Substitution by substitution: a minibinder for a DNA polymerase V subunit

The target is the autoproteolytic subunit of bacterial translesion error-prone DNA polymerase V.

Target sequence: MISIPSPSPPRAARPLFLSRVPAGFPSPADDYVECSLDLNEHLIAHREATFFVRVKGHSMTGAGIRDGDLLVVDRSLEAGDGDIVVAVVDGELTVKRLSRRGGTVRLLPESPGCEPIEFKDGQELTVWGVVTSVIHRVK

Starting binder: SPLELYLEVEAYVEQLRAEGYSNDEIDEIMKEVAEAARKEGNPQAALIPVMARYILYPEEISVNA

Predicted complex (target, then binder):
Amino acid sequence: MISIPSPSPPRAARPLFLSRVPAGFPSPADDYVECSLDLNEHLIAHREATFFVRVKGHSMTGAGIRDGDLLVVDRSLEAGDGDIVVAVVDGELTVKRLSRRGGTVRLLPESPGCEPIEFKDGQELTVWGVVTSVIHRVK
Amino acid sequence: SPLELYLEVEAYVEQLRAEGYSNDEIDEIMKEVAEAARKEGNPQAALIPVMARYILYPEEISVNA
Repeated sequence: MISIPSPSPPRAARPLFLSRVPAGFPSPADDYVECSLDLNEHLIAHREATFFVRVKGHSMTGAGIRDGDLLVVDRSLEAGDGDIVVAVVDGELTVKRLSRRGGTVRLLPESPGCEPIEFKDGQELTVWGVVTSVIHRVK
Repeated sequence: SPLELYLEVEAYVEQLRAEGYSNDEIDEIMKEVAEAARKEGNPQAALIPVMARYILYPEEISVNA
């Protein structure tokens, strides 16, 4: 939920009312319009679920993610233990492997000599999305 | 969800653009929005400024590995 200050607070993301059938039956024209709107909104949302972001750094080379790679990230997925995620840490975007094992949340690098990011009591992991693919330029 | 949040941020950024705000002005406004969301206990508040920057300056965004 976004809380937006003046001068123009946005509406919360309101579902477009594809008016879902009250007990009465809508006309065939109404059904057609509502179905079309549902499909368009579904397709648009799924297309916007995926974004791309370029990698800077080397802490994920063990997972096949290299400096300069392009990540394909899905922000509609719920991040689980073992997923590679894009998260915000100290105001910066970071890519790491999520660990939830042992009741402790950590962001793990995949390179020797790199240290995990641990989340203490009261700190929250803020995940933007789950990495589903890596685009690596082959020379 | 991060998807729903992104759609809200995108809509608000586009509204501010239509009202004549510059990208730099919108960037500052979205930082204020994020702080308000943080004070209300929104666990995704930290995403708001980075989502806004992704929309405003898409060629500058990278992720630290």

Every structure and outcome here comes from a computational prediction, and no binding was measured.

1. What does N64K do to the starting design, our first reference? Asn64, in the binder's C-terminal strand, hydrogen-bonds to the target's Glu92 and pairs backbone to backbone with its Leu93 and Val95. Prediction: binding is about the same, so the reference stays. Lysine loses the Glu92 bond but keeps the backbone pairing and adds a bond to target Thr94, which suggests that the main chain does most of the work here.

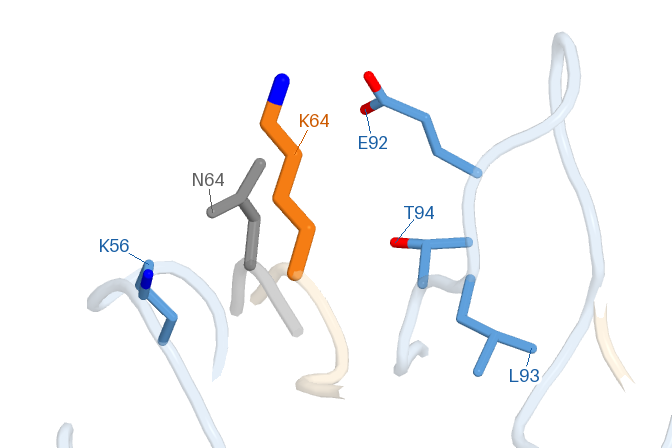
N64K near target Glu92, Leu93 and Thr94, with the old side chain in gray, the new one in orange and target residues in blue. The close-ups each come from a single predicted structure, whose polar contacts are dashed; the text goes by what most predictions agree on, which may be fewer bonds.

2. How do I61V and S62F fare in the loop before that strand? Both old residues only graze the target's Val53, Arg54 and Leu93, and Ser62 also brushes its Lys56. Prediction: the pair scores above the reference and replaces it. Val61 remains peripheral, while Phe62 lies against target Arg54 and Lys56 in a shifted pose. An aromatic ring suits the long hydrocarbon stems of these basic residues, a plausible source of the gain, though neither substitution is tested alone.

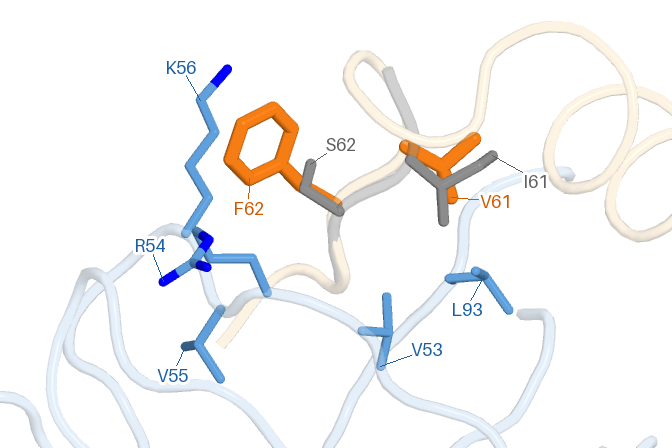
S62F and I61V beside target Val53, Arg54, Lys56 and Leu93.

3. What comes of P2Y with A46T? Pro2, in the binder's first helix, rests on target Trp128, and Ala46, in its third, lightly touches target Val88 and Thr126. Prediction: binding is far weaker in the model. The binder moves, Tyr2 meets target Val127 instead of Trp128, and Thr46 only skims Thr126. Tyrosine may be too bulky for this spot, but the threonine could share the blame.

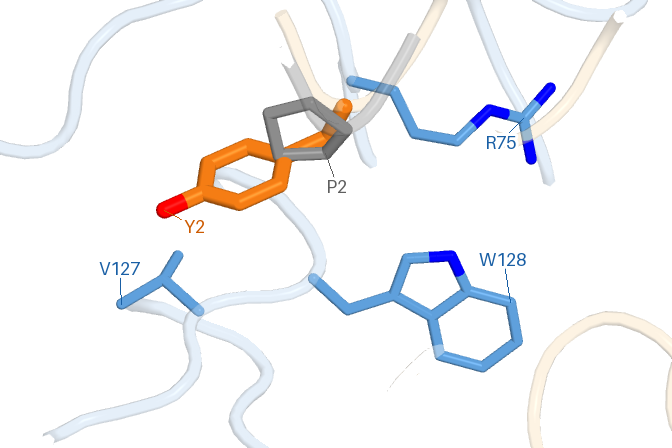
P2Y near target Arg75, Val127 and Trp128, with the old binder laid onto the new pose.

4. And A11V with L47H? Ala11 in the binder's first helix has no lasting contact, whereas Leu47 in its third sits against target Thr126 and Trp128. Prediction: this variant scores far below the reference. His47 keeps only Thr126, and the binder's Pro2 and Tyr6 also leave Trp128 as the pose changes. A polar ring is probably a poor replacement for leucine on this surface, although Val11 may contribute.

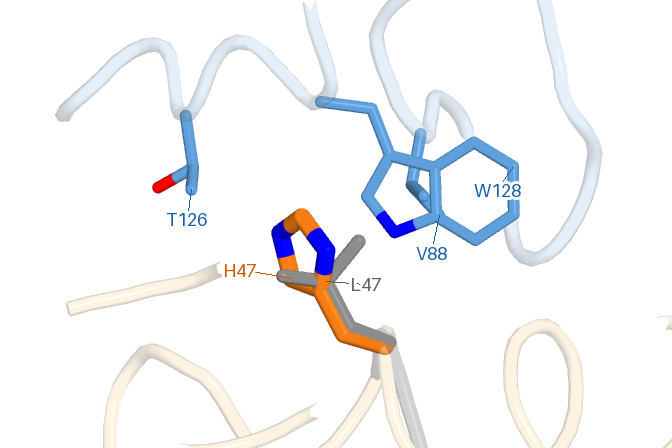
L47H near target Val88, Thr126 and Trp128, with the old binder superimposed on the new pose.

5. What happens with L3E and A65S, at opposite ends of the binder? Leu3 touches target Ala49 and Arg75. Ala65 contacts target Gly57 and Met60, and its backbone bonds to Lys56, His58 and Ser59. Prediction: there is little change in binding, and neither substitution is kept. Glu3 retains both neighbors and adds target Ser76, while Ser65 hydrogen-bonds to Ser59 and Met60 but loses the His58 bond. Both ends appear to accept polar side chains, at least together.

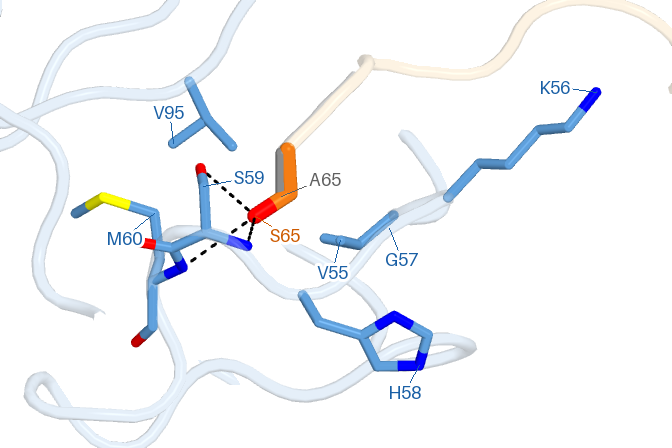
A65S alongside the target's stretch from Val55 to Met60 and its Val95.

6. Where does L47M with V63A lead? The binder's Leu47 contacts target Thr126 and Trp128, while its Val63 nestles among target Val53, Val55, Val86, Leu93, Thr94 and Val95. Prediction: the pair is expected to diminish binding. Ala63 preserves the backbone bonds to target Arg54 and Lys56, but its methyl group reaches only Val53 and Val95, and Met47 loses Trp128. An underfilled hydrophobic pocket, looser helix packing or both could be responsible.

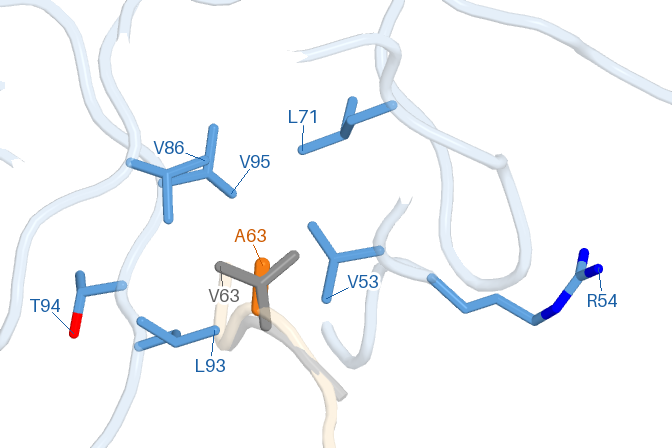
V63A among target Val53, Val86, Leu93 and Val95.

7. What does L47A do alone? It shortens the binder leucine that lies across target Thr126 and Trp128. Prediction: modelled binding is weaker. The pose shifts, and Ala47 makes only faint contact with target Val88 and Thr126. This round isolates the value of Leu47, whose length and nonpolar surface probably let the third helix sit snugly against the tryptophan.

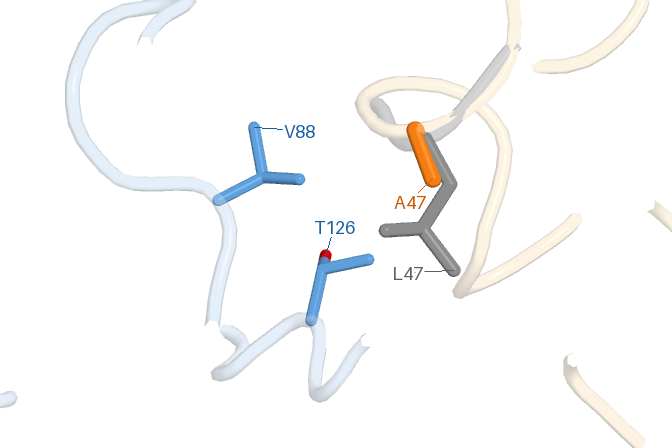
L47A near target Val88 and Thr126, with the old binder laid onto the new pose.

8. How does the binder's strand respond to V63Q and A65L? Val63 occupies the target's hydrophobic pocket, and Ala65 lies against the target loop at Gly57 and Met60. Prediction: the design scores far below the reference. It cannot be placed reliably, so its contacts are unknown. Burying a polar amide among valines is generally costly, and leucine might crowd the loop, but this round cannot tell those explanations apart.

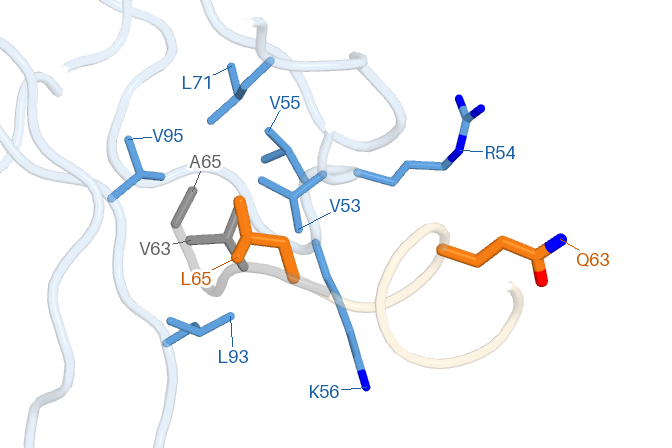
A65L and V63Q near target Val53, Lys56, Leu93 and Val95, with the variant laid onto the earlier design's pose.

9. What about R53Y with V63E? Arg53, on the binder's third helix, just brushes target Gly91, while Val63 is enclosed by target residues including Val53 and Leu93. Prediction: computed binding is much weaker, and again no dependable pose emerges. The likeliest cause is a charged carboxylate in a nonpolar pocket, though an effect of Tyr53 cannot be excluded.

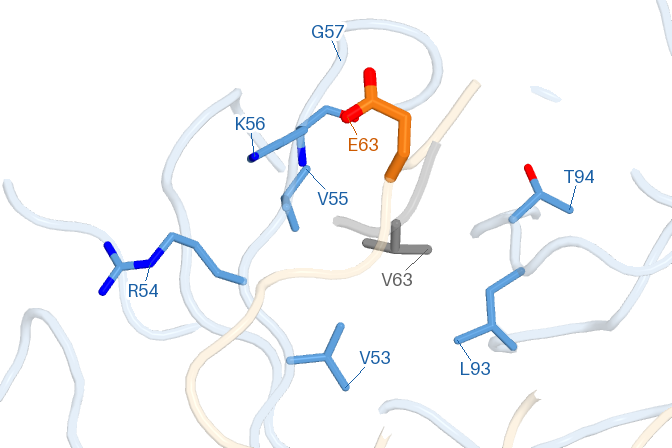
V63E with target Val53, Val55, Leu93 and Thr94.

10. Does the charge reversal E10K make a difference? Glu10, in the binder's first helix, has no consistent partner on the target. Prediction: it scores about level with the reference and is not carried forward. Lys10 forms a salt bridge with target Glu48 but also approaches the target's positive Arg47, so attraction and repulsion may cancel.

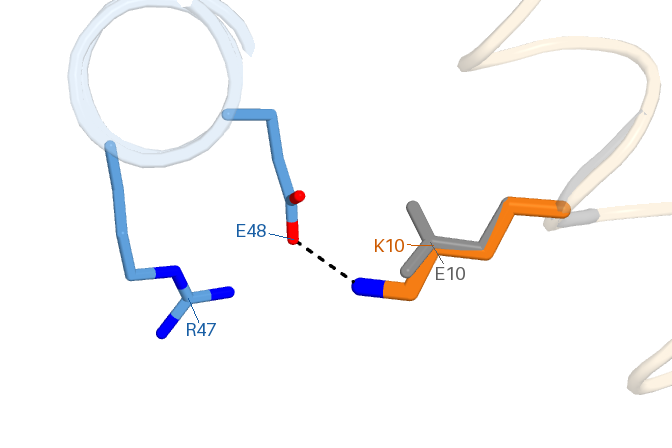
E10K near target Arg47 and Glu48, with the old binder overlaid on the new pose.

11. What follows from K39R? Lys39 belongs to the binder's second helix and makes no stable target contact. Prediction: binding is essentially unchanged, and lysine stays. Although the pose moves, arginine finds no partner either, as might be expected when one positive residue replaces another outside the interface.

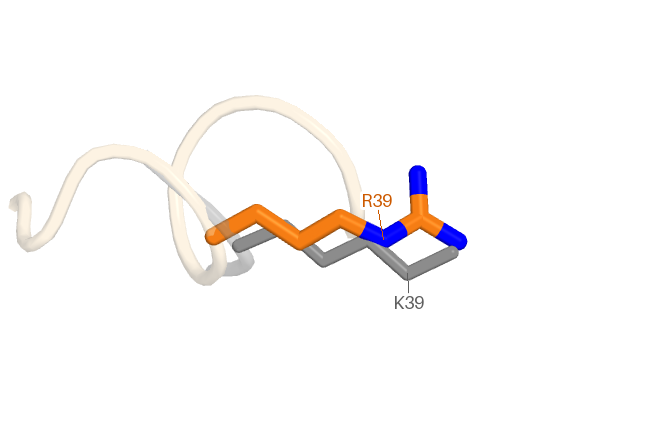
K39R, with no target residue close enough to draw.

12. How do M51V and Y54V affect the binder's third helix? Met51 and Tyr54 both press on target Trp128, and Tyr54 also touches target Phe51 and hydrogen-bonds to the backbone of Phe52. Prediction: together they are expected to diminish binding sharply. Val51 only grazes target Arg75, Val54 has no lasting contact, and the binder's Pro2 and Tyr6 slip off Trp128. Valine is probably too short to reach these aromatic residues, and it is also a poor helix former. The share of each substitution is unknown.

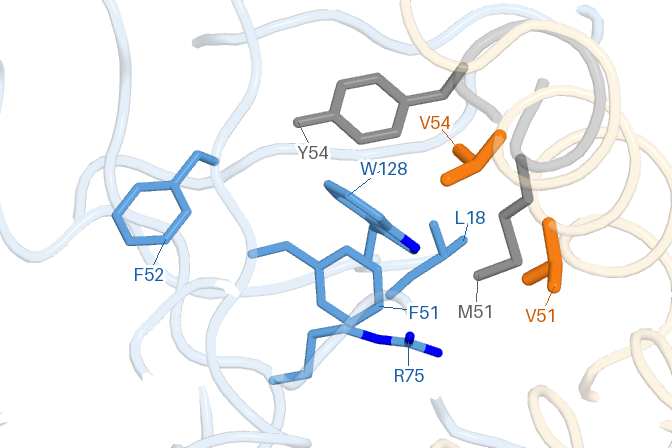
Y54V and M51V near target Phe51, Phe52, Arg75 and Trp128.

13. What is the effect of P2F with V63I? The binder's Pro2 leans on target Trp128, and its Val63 sits in the pocket lined by target Val53, Val86 and Val95. Prediction: the variant scores far below the reference, with no trustworthy pose to inspect. Isoleucine's extra carbon might overfill the pocket. However, round 3 also put an aromatic residue at binder position 2 and fell a long way, so Phe2 is a reasonable suspect too.

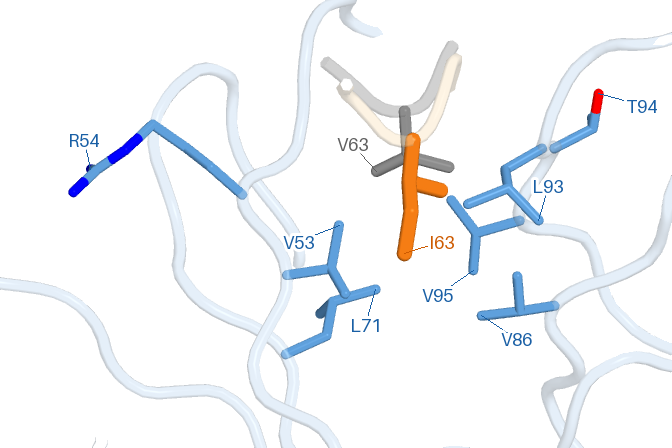
V63I among target Val53, Leu71, Val86, Leu93 and Val95.

14. What do A46P and V50H bring to the binder's third helix? Ala46 scarcely reaches target Val88 and Thr126, while Val50 contacts target Val88, Leu93 and Trp128. Prediction: the pair is expected to boost binding, and this design becomes the reference. Pro46 now sits firmly against Val88 and Thr126. His50 touches target Val88, Glu92 and Leu93 and hydrogen-bonds to the backbone of Gly91, and the binder's Leu47 gains target Val127. Closer packing and the new polar anchor could both help.

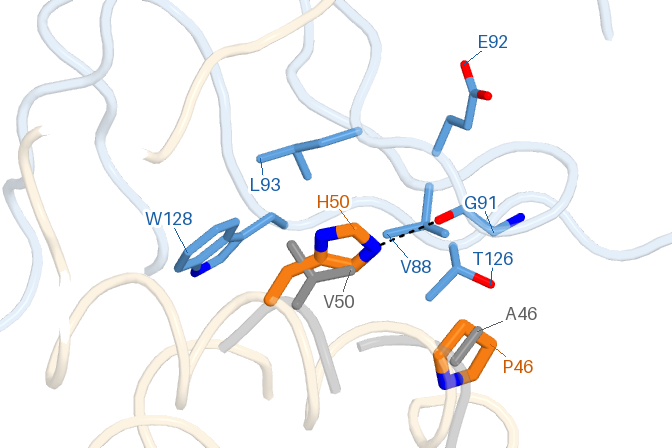
V50H and A46P with target Val88, Gly91, Glu92, Leu93 and Thr126.

15. What if I48M is combined with the reversion H50V? The binder's Ile48 has no regular target contact, and its His50 holds the bond to target Gly91 while touching Val88, Glu92 and Leu93. Prediction: the result scores below the reference. Val50 resumes its earlier hydrophobic contacts but cannot make that hydrogen bond. Since Pro46 is still present, this supports a role for the histidine, with the caveat that Met48 arrives at the same time.

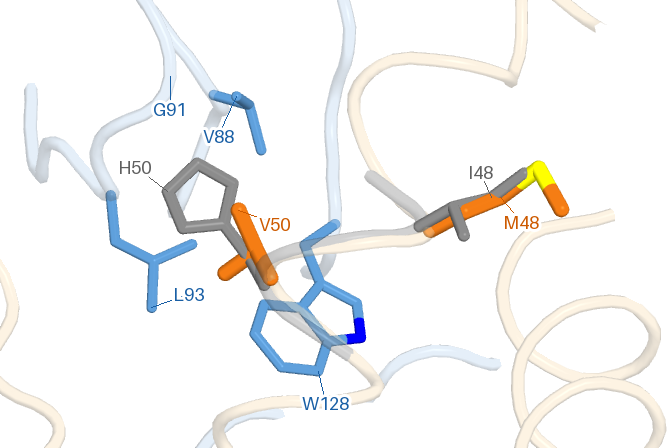
H50V and I48M near target Val88, Gly91, Leu93 and Trp128, with the old binder laid onto the new pose.

16. How do A37V and N42P play out? Ala37 is in the binder's second helix and Asn42 in the following loop, and neither holds a contact with the target. Prediction: binding comes out weaker in the model. The new residues have no steady contacts either, but the pose shifts and binder Leu47 loses target Val127. The contacts explain little here, and an indirect effect on the binder's shape is only a guess.

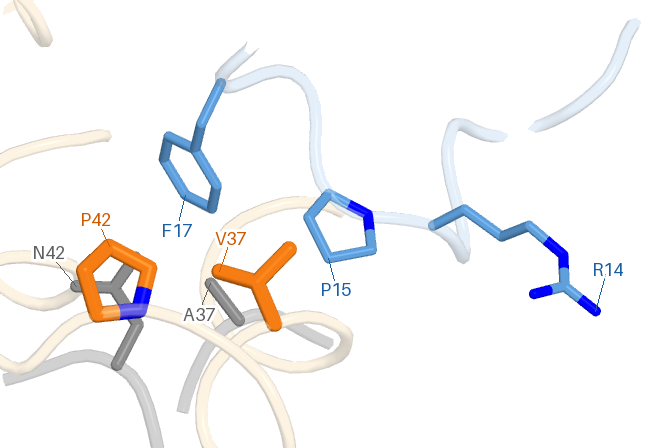
A37V and N42P with target Arg14, Pro15 and Phe17, the old binder superimposed on the new pose.

17. Does A36E alter anything? Ala36, also in the binder's second helix, has no persistent target contact. Prediction: the variant scores on a par with the reference, which is retained. Glu36 does not engage the target either, so the added charge presumably faces solvent.

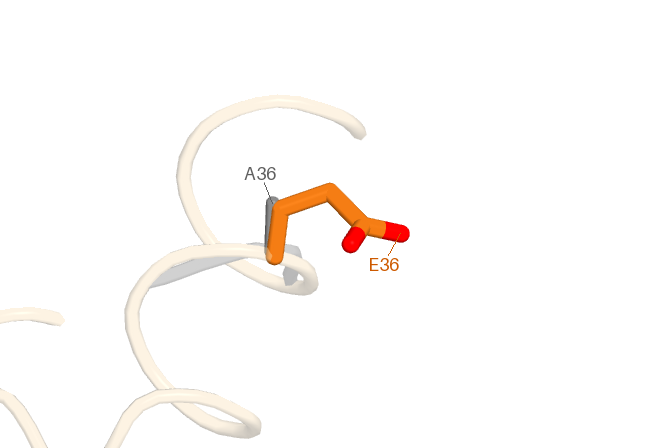
A36E, with no target residue near enough to be shown.

18. What does P2S do? Pro2 sits at the start of the binder's first helix, against target Trp128. Prediction: modelled binding is stronger, and the substitution is kept. Ser2 still touches Trp128, now hydrogen-bonds to its backbone, and makes a main-chain bond with target Arg75. The binder's Ser1 also engages target Ser76 and Glu78, and its His50 reaches Trp128, although contacts with target Glu92 and between Tyr6 and Trp128 are lost. Serine has a hydroxyl and a backbone NH, both absent from proline, which probably let it add bonds without crowding.

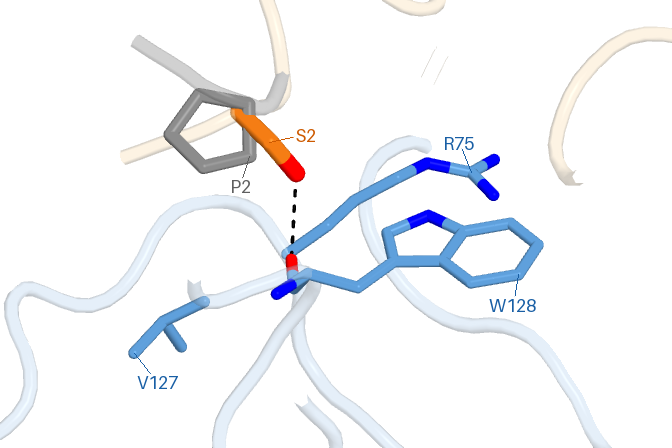
P2S near target Arg75, Val127 and Trp128, with the old binder laid onto the new pose.

The best design is the one from round 18. It carries P2S, A46P, V50H, I61V and S62F, scores far above the starting binder and has a confidently predicted interface.

Final binder: SSLELYLEVEAYVEQLRAEGYSNDEIDEIMKEVAEAARKEGNPQAPLIPHMARYILYPEEVFVNA

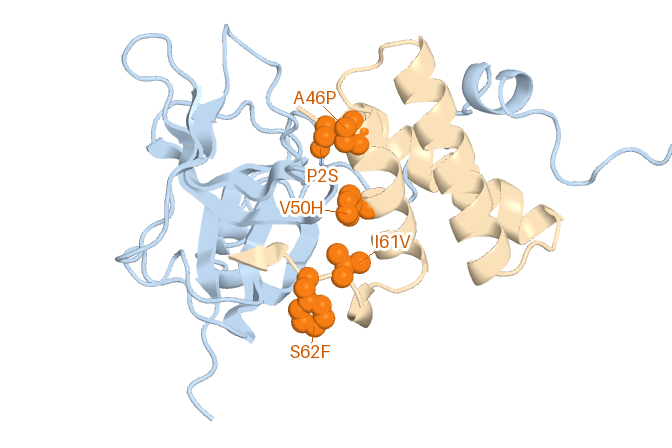
The whole final complex, with the target in pale blue, the binder in pale orange and the side chains that differ from the start as orange spheres.

The predictions favor a binder that holds this target in two ways. One is a short strand, binder positions 63 to 65, whose backbone pairs with target Arg54 and Lys56 on one side and Leu93 and Val95 on the other. Valine is favored at 63: every replacement scores lower, although each comes with a second substitution. Phenylalanine at 62 suits the neighboring basic side chains, 64 tolerates lysine, and 65 appears best kept small.

The other is a helical surface around target Trp128 and Val88. Here the predictions favor the binder's Leu47, Met51 and Tyr54 for their long nonpolar or aromatic side chains, Pro46 together with a hydrogen-bonding His50, and a small polar serine at position 2. They argue against shortening the residues that cover Trp128, placing an aromatic ring at position 2, or putting a polar or charged group at 63. Changing charge at the periphery brings no predicted gain, and even substitutions outside the interface can carry a cost.